# An antibody Fv against a SUI1 domain-containing protein

The target, a SUI1 domain-containing protein from Gammaproteobacteria: MVKKASSFTALGGLVYSTDSGRHCPDCGQPVAACICKQSQLPAGDGIARVRRETKGRGGKTVTTVSGVPLAEAELKELASALKKRCGCGGGLKDGVIEIQGDMVELLLEELAKRGFKAKKSGG

The starting antibody Fv: VH: QVQLQESGPGLVKPSETLSVTCTVSGGSEPIDGYHWGWIRQPPGKGLEWIGSIFFADLPFYNPSLKSRVTISVDTSKNQFSLKLSSVTAADTAVYYCARLLRVPDEEYYGTTVHGIDHWGQGTLVTVSS VL: DIQMTQSPSTLSASVGDSVTITCRASQSIDDELAWYQQKPGKAPKLLIYKASKLYSGVPSRFSGSGSGTEFTLTISSLQPDDFATYYCQQDYRIPWTFGQGTKLEIK

In silico complex, binder last:
């Protein structure tokens, strides 16, 4: 699969037609009506939300990161990098990264450095 | 090439607010797509990171200064500013504005920030009674 | 806070020499270290980022190495333009911190 998920210029040097304009090579729709990329990315406004939460009956503190505008494979890479940076356990489930402990400020810093708009969510 | 220029009063009285503005020119992208910083250097001494602001709206401050520092962006003027309240003689320094370097990340597909590749020429601000 | 300690504080050398400046972090910063050169009355200039990566336009006689807590900047075959003050800086954790500087002086 194409490594460059963000670039539509890789559409094989798009062919212009005076009759119909540019079309998506995968689904055949005009570019303005194409939904192929929408179905591949999580819904949302592209702003990551970092939230301190309590998990389980023991009341353990965890920090979640949701709304990151990445597909699953890239999100797994990011989750692994954030766990390594925090030195903590964690995981990825349903598009939400979870890190053990109270890591809100550290995760905001790391997300910002990696070019993700991020904000603190909840208490 | 992007160019950064600091401006502001060079003399500030103790207990007042120090204010420096950085004007960004020569860049091809709006400044809210970049990440900016403020660093200071007391005369004859080393460098201290004051804070940075990401995406024009996400600031990070040195904890030693956090209660007194504000960094803000005016995208319509291509400017970002530093305000440091309640100054003392210890705040006398050359103040530099800066742009953070964006490079490929080796651990995930994307970019990250490492280092500071563009600095203003610096402006001396003296706090004097 | 992560403290960055440089050694030596001052280093005297001649044109043509090779010198090494050491930077030590108080805790591991992986490879998240930058080196800067500063001449009097001028802003710092970036030389090296991520411990070992040469910034665009910097002469290849500058090299950086290290990871964890110990880092070095090596300048081979010193030129007159290289006599300046050098700073290391970690960007691993806020607050981002600089070493105290190493002044490289002509013999």
């Amino acid at each position: 699969m194409v490594k460059k998920a963000s670039s539509f210029t890789a559409l094989g040097g798009l062919v212009y037609s005076t009759d119909s304009g540019r079309h998506c090579p995968d689904c055949g729709q005009p570019v303005a009506a194409c939904i192929c990329k929408q179905s591949q990315l999580p819904a949302g406004d592209g702003i990551a939300r970092v939230r301190r939460e309590t998990k389980g009956r023991g009341g353990k503190t965890v920090t979640t990161v949701s709304g990151v505008p990445l597909a699953e494979a890239e999100l797994k890479e990011l989750a692994s990098a954030l766990k390594k940076r925090c030195g903590c356990g964690g995981g990825l489930k349903d598009g939400v990264i979870e890190i053990q402990g109270d890591m809100v400020e550290l995760l905001l810093e790391e997300l910002a450095k990696r070019g993700f708009k991020a904000k603190k969510s909840g208490g | 090439q992007v160019q950064l220029q600091e401006s502001g009063p060079g003399l500030v009285k103790p207990s007042e607010t120090l204010s420096v503005t950085c004007t960004v020119s020569g860049g091809s992208e709006p400044i809210d797509g970049y990440h900016w910083g403020w660093i200071r250097q007391p005369p004859g001494k080393g460098l201290e990171w004051i804070g940075s602001i990401f995406f024009a709206d996400l600031p990070f401050y040195n904890p030693s200064l956090k209660s007194r520092v504000t960094i803000s962006v005016d995208t319509s003027k291509n400017q970002f500013s530093l305000k440091l309240s309640s100054v003392t003689a210890a705040d006398t320094a050359v103040y530099y504005c800066a742009r953070l370097l964006r490079v490929p990340d080796e651990e995930y597909y994307g970019t990250t920030v490492h280092g500071i590749d563009h600095w203003g020429q610096g402006t001396l601000v003296t706090v004097s009674s | 806070d992560i403290q960055m300690t440089q050694s030596p504080s001052t280093l005297s050398a001649s044109v043509g020499d090779s010198v090494t400046i050491t930077c030590r972090a108080s805790q591991s910063i992986d490879d998240e270290l930058a080196w800067y050169q500063q001449k009097p009355g001028k802003a710092p200039k970036l030389l090296i980022y991520k411990a070992s990566k040469l910034y665009s336009g910097v002469p290849s006689r500058f090299s950086g190495s290290g990871s964890g807590t110990e880092f070095t900047l090596t300048i081979s075959s010193l030129q007159p333009d290289d006599f300046a003050t050098y700073y290391c800086q970690q960007d691993y954790r806020i607050p981002w911190t600089f070493g105290q500087g190493t002044k490289l002086e002509i013999k």

The site centered on a target helix running from E105 to R114 and the stretch just after it, G115 to K117. A second helix contributed E77, A81 and R85. At the start, CDR-H2 lay against the first helix and the stretch beyond, CDR-H3 reached across both helices, and the light chain met R85, E109 and K113.

All structures and changes in binding described here were predicted by computation, and none was observed experimentally. H: and L: mark the heavy and light chains, numbered sequentially along each chain; residues without a prefix belong to the target. Each round was compared with the template, the best design up to that point.

## CDR-H2 and CDR-L1

Round 1 tried H:F55→L, which ranked far worse. The phenylalanine in CDR-H2 had rested against G115, F116 and K117. With leucine the complex could not be placed reliably, so its contacts are unknown, but a flat ring plausibly covers this stretch better than a smaller, branched side chain.

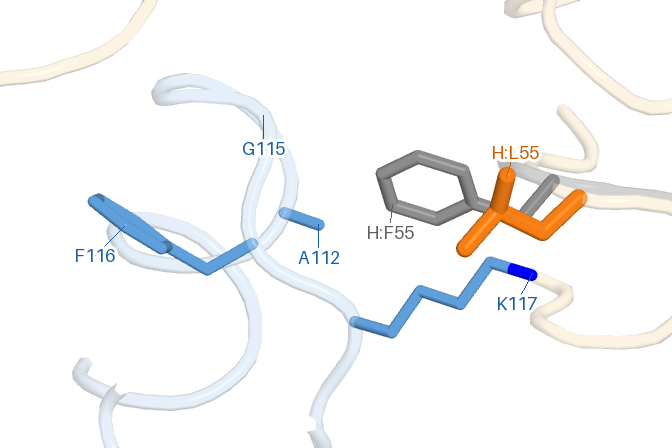
H:F55→L overlaid on the template's pose near A112, G115, F116 and K117, with the old side chain gray, the new one orange and target residues blue. These views use one predicted model apiece and draw its polar contacts as dashes; the description keeps to bonds found in a majority of the models.

In round 2, L:E32→D ranked better and became the template. Glutamate in CDR-L1 had formed salt bridges with R85 and K113, whereas aspartate paired only with R85. Losing a partner does not explain a gain, though the shorter, less flexible acid may have fitted R85 more comfortably.

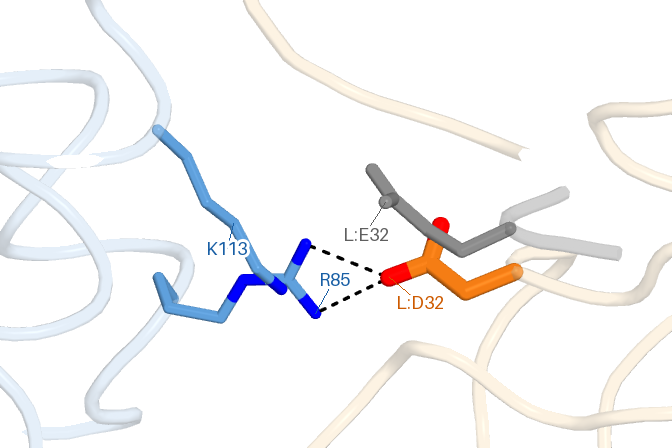
L:E32→D beside R85 and K113.

## CDR-H3 and CDR-L3

H:Y108→Q/L:R93→L ranked worse in round 3. The CDR-H3 tyrosine had nestled against L70, E77, L78 and F116, while glutamine only grazed E77, L78 and R114. In CDR-L3, leucine gave up the arginine's close contact with L106. The binder also moved, pulling H:E107 from A81 and K84 and breaking the backbone hydrogen bond from H:Y109 to E77. Neither mutation could be blamed alone.

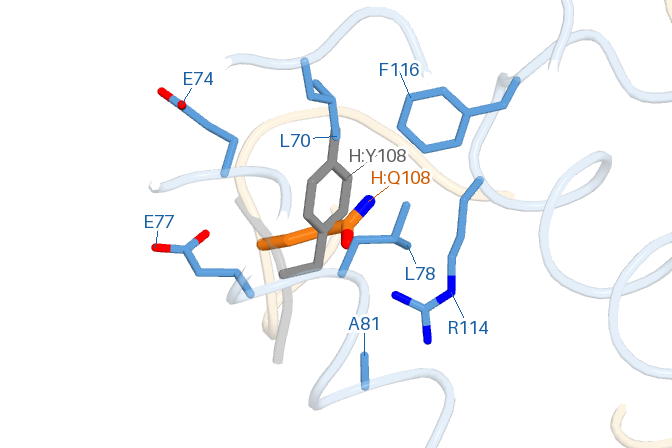
H:Y108→Q among L70, E77, L78 and F116.

Round 4, L:Y92→E, also ranked worse. Tyrosine had lain against R85; glutamate, in an altered pose, made a salt bridge and a backbone hydrogen bond to it. Burying a charge costs hydration, and with L:D32 already serving R85, another acid may have been worth less than the ring.

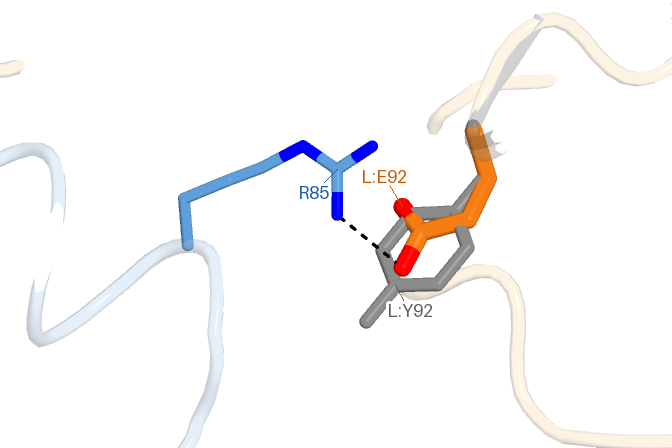
L:Y92→E at R85, with the template overlaid on the new pose.

With H:T112→I, round 5 ranked better and supplied the next template. Threonine in CDR-H3 had only brushed K113 and R114, but isoleucine settled against both as the binder adjusted. Lysine and arginine carry their charges on hydrocarbon stems, which probably suited the larger nonpolar side chain.

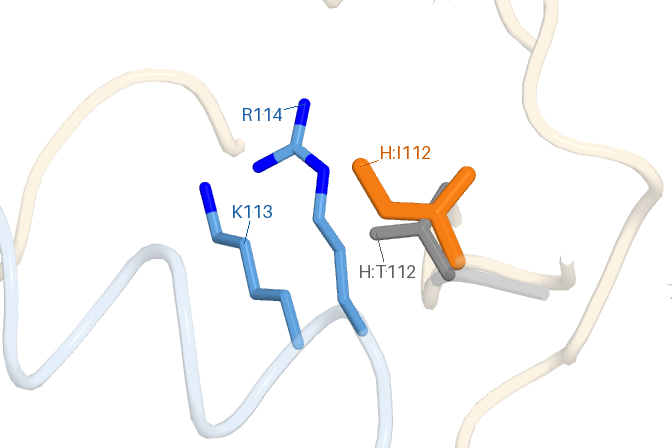
H:T112→I beside K113 and R114, with the previous template overlaid on the new pose.

## The helix face at E109 and A112

Round 6 combined H:F60→L/L:D32→E and ranked worse. The CDR-H2 phenylalanine had covered L108, E109 and A112, while leucine merely skimmed the last two. The restored glutamate paired with K113 instead of R85. In the changed pose, H:Y109 reached R22 and L:R93 formed a salt bridge with E109, but these gains evidently did not compensate.

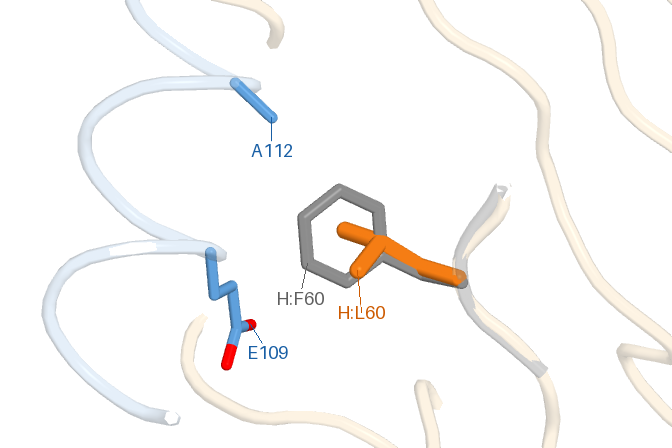
H:F60→L near E109 and A112, with the template overlaid on the new pose.

The pair in round 7, H:F60→E/L:I94→L, ranked far worse. Glutamate found no lasting partner, whereas the CDR-L3 leucine kept isoleucine's contact and backbone hydrogen bond with E109. The binder moved, and L:W96 lost its hydrogen bond to E109. Suspicion fell on the glutamate, which put a charge where a ring had covered a partly nonpolar, partly acidic surface, although it was not tested alone.

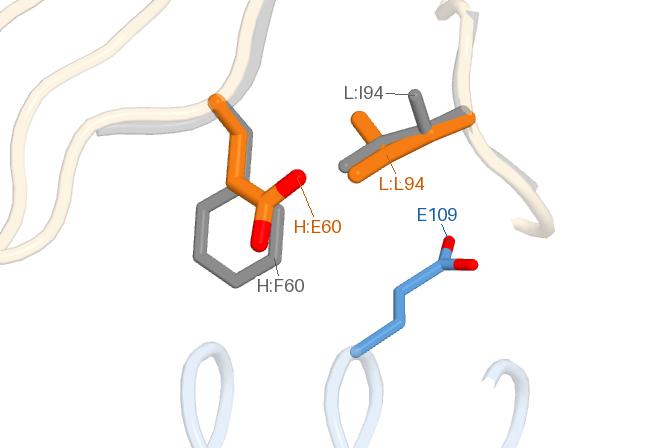
H:F60→E/L:I94→L around E109, with the template overlaid on the new pose.

## CDR-H3 across the two helices

H:Y108→T/L:R93→P ranked about the same in round 8 and was not kept. Threonine retained only E77 of the tyrosine's partners, and the repositioned binder lost a salt bridge from H:D57 to K117. Proline gave up L106 but removed a positive charge close to R85. Relief of that repulsion might have offset the losses, yet leucine had removed the same charge in round 3, so the contacts left the difference unexplained.

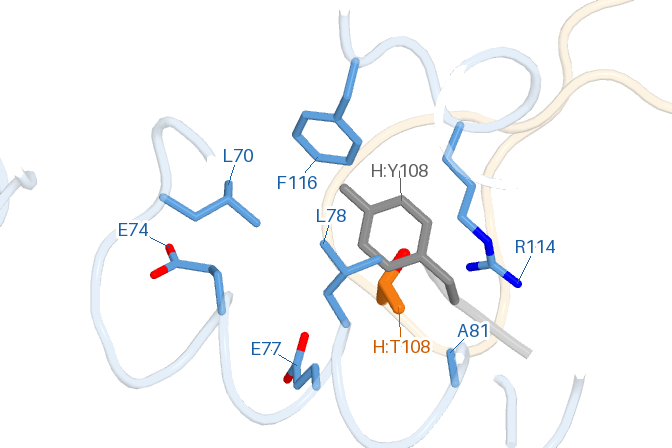
H:Y108→T among L70, E77, L78 and F116.

In round 9, H:A56→G/H:Y109→R ranked better, and both mutations entered the template. Neither alanine nor glycine in CDR-H2 held any persistent target contact. Tyrosine at H:109 had hardly reached E77, but in the new pose arginine lay along E74 and formed salt bridges with E74 and E77. Matching this acidic patch was the likeliest benefit, though glycine could have helped through loop shape.

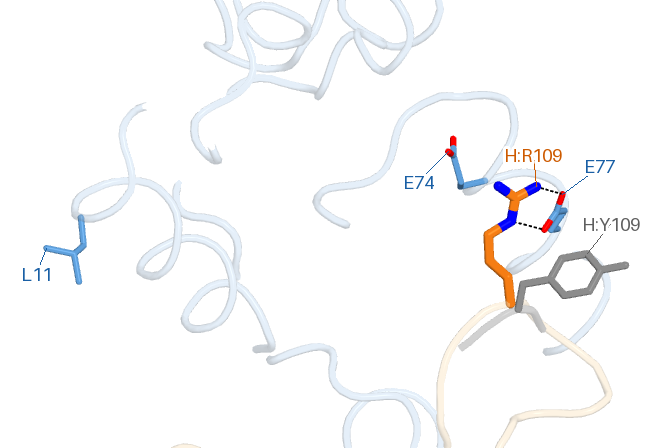
H:Y109→R beside E74 and E77.

Round 10 introduced H:V113→F, which ranked worse. Like valine, phenylalanine touched K113 and shared a backbone hydrogen bond with it. However, the binder shifted, L:W96 came away from K113, and L:R93 approached the similarly charged R85. The extra bulk seemed to disturb neighboring contacts.

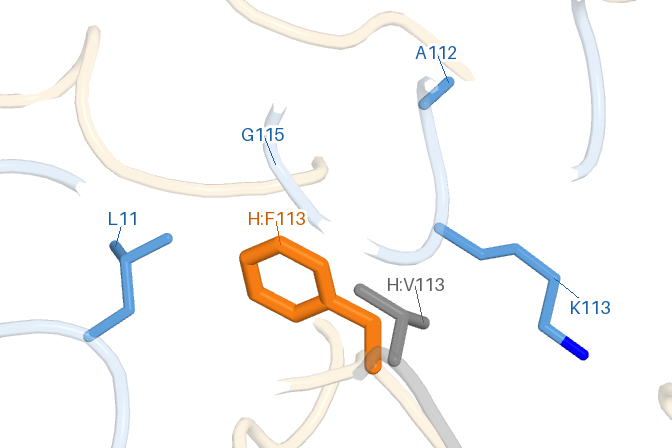
H:V113→F near A112, K113 and G115, with the template overlaid on the new pose.

A far worse ranking followed H:F60→I/H:Y108→H in round 11. Isoleucine kept only a glancing contact with A112, and histidine lay against A81, away from the tyrosine's patch of L70, E74, E77, L78 and F116. The mutations' effects could not be separated, but this was another decline accompanying the loss of H:F60.

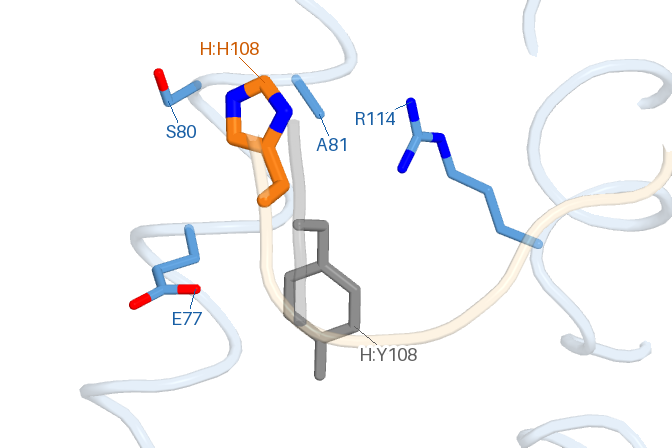
H:Y108→H near E77, A81 and R114, with the template overlaid on the new pose.

## Around K113 and R114, and across to E77

H:V113→Y ranked worse in round 12. The backbone hydrogen bond to K113 survived, but valine's snug contact with it did not, and H:Y108 left E74 as the binder moved. Together with round 10, this suggested too little room for a ring.

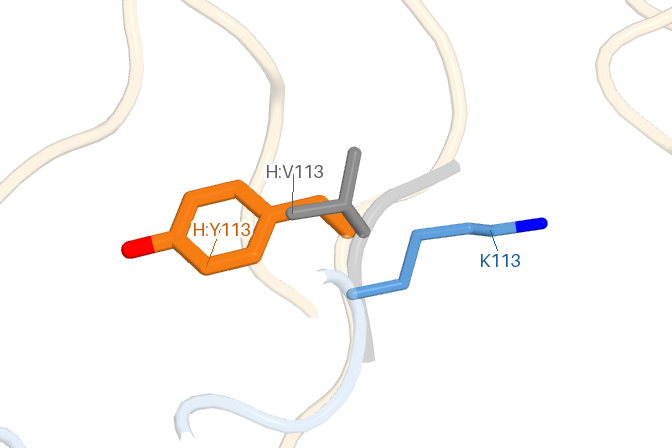
H:V113→Y at K113, with the template overlaid on the new pose.

Round 13 tested L:D32→E alone, and it ranked worse. As in round 6, the pose changed and the longer acid exchanged R85 for K113. Aspartate had thus beaten glutamate in different backgrounds, suggesting that length mattered as well as charge.

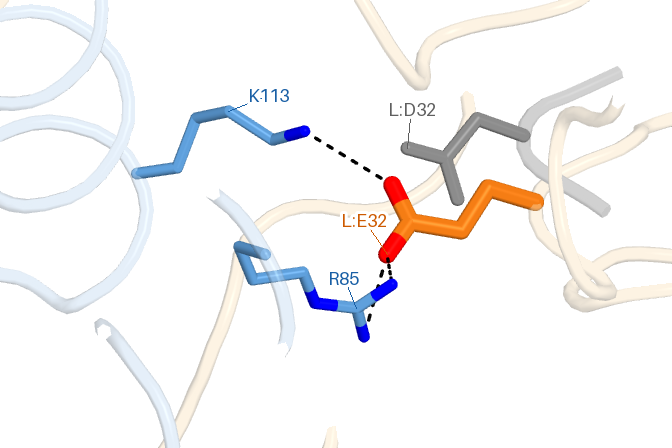
L:D32→E beside R85 and K113.

H:I112→L/H:I116→F, in round 14, ranked better and became the template. Leucine stayed against R114 and traded isoleucine's side-chain contact with K113 for a hydrogen bond between backbones. Neither residue at H:116 engaged the target consistently. In the adjusted pose, H:R109 made a backbone hydrogen bond to R114, H:T111 settled against R114, and L:R93 hydrogen-bonded to the backbone of R85. These gains apparently outweighed H:R109 leaving E74 and the lost salt bridges from H:D57 to K117 and H:D105 to R114. Either mutation could have reshaped CDR-H3.

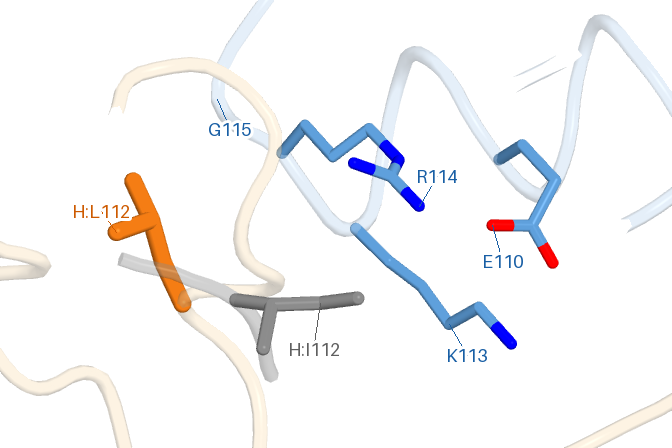
H:I112→L among E110, K113, R114 and G115.

Round 15, H:Y108→W, left the ranking essentially unchanged and was not adopted. Tryptophan still lay against E74 and E77 but lost tyrosine's contact with L70 and its hydrogen bond to E77. The larger ring offered no evident advantage.

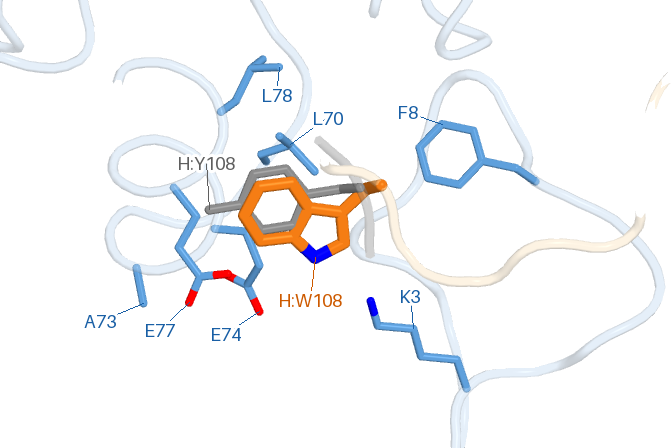
H:Y108→W near L70, E74 and E77, with the template overlaid on the new pose.

## What the target wants from a binder

The best design came from round 14 and carried H:A56→G/H:Y109→R/H:T112→L/H:I116→F/L:E32→D. It ranked far better than the start, with a confidently predicted interface.

Its sequence: VH: QVQLQESGPGLVKPSETLSVTCTVSGGSEPIDGYHWGWIRQPPGKGLEWIGSIFFGDLPFYNPSLKSRVTISVDTSKNQFSLKLSSVTAADTAVYYCARLLRVPDEEYRGTLVHGFDHWGQGTLVTVSS VL: DIQMTQSPSTLSASVGDSVTITCRASQSIDDDLAWYQQKPGKAPKLLIYKASKLYSGVPSRFSGSGSGTEFTLTISSLQPDDFATYYCQQDYRIPWTFGQGTKLEIK

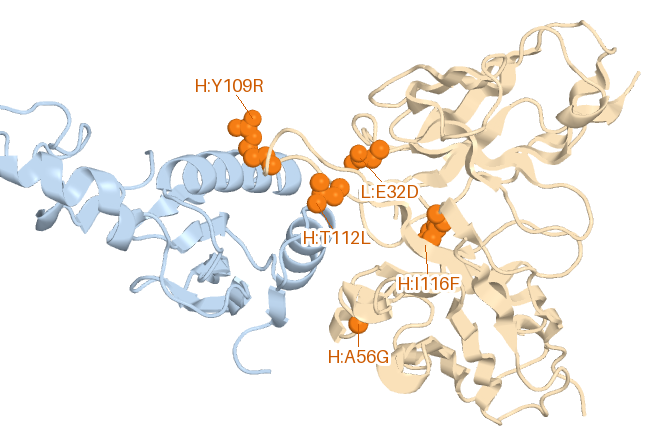
The final complex, with the target pale blue, the binder pale orange and side chains that differ from the start as orange spheres.

The predictions favored phenylalanine at H:55, against G115 to K117, and at H:60, over L108, E109 and A112, although H:F60 was only ever replaced alongside another mutation. K113 and R114 suited a nonpolar side chain at H:112 and compact valine at H:113. R85 suited aspartate at L:32 and tyrosine at L:92, while the acidic patch around E77 appeared to favor arginine at H:109. Tyrosine served at H:108, but was not indispensable. H:F54, L:D91, L:I94 and L:W96 held the helix around E109 to K113 at both start and finish.

The predictions argued against removing the rings at H:55 and H:60, placing a ring at H:113, lengthening the acid at L:32, or trading the ring at L:92 for another salt bridge.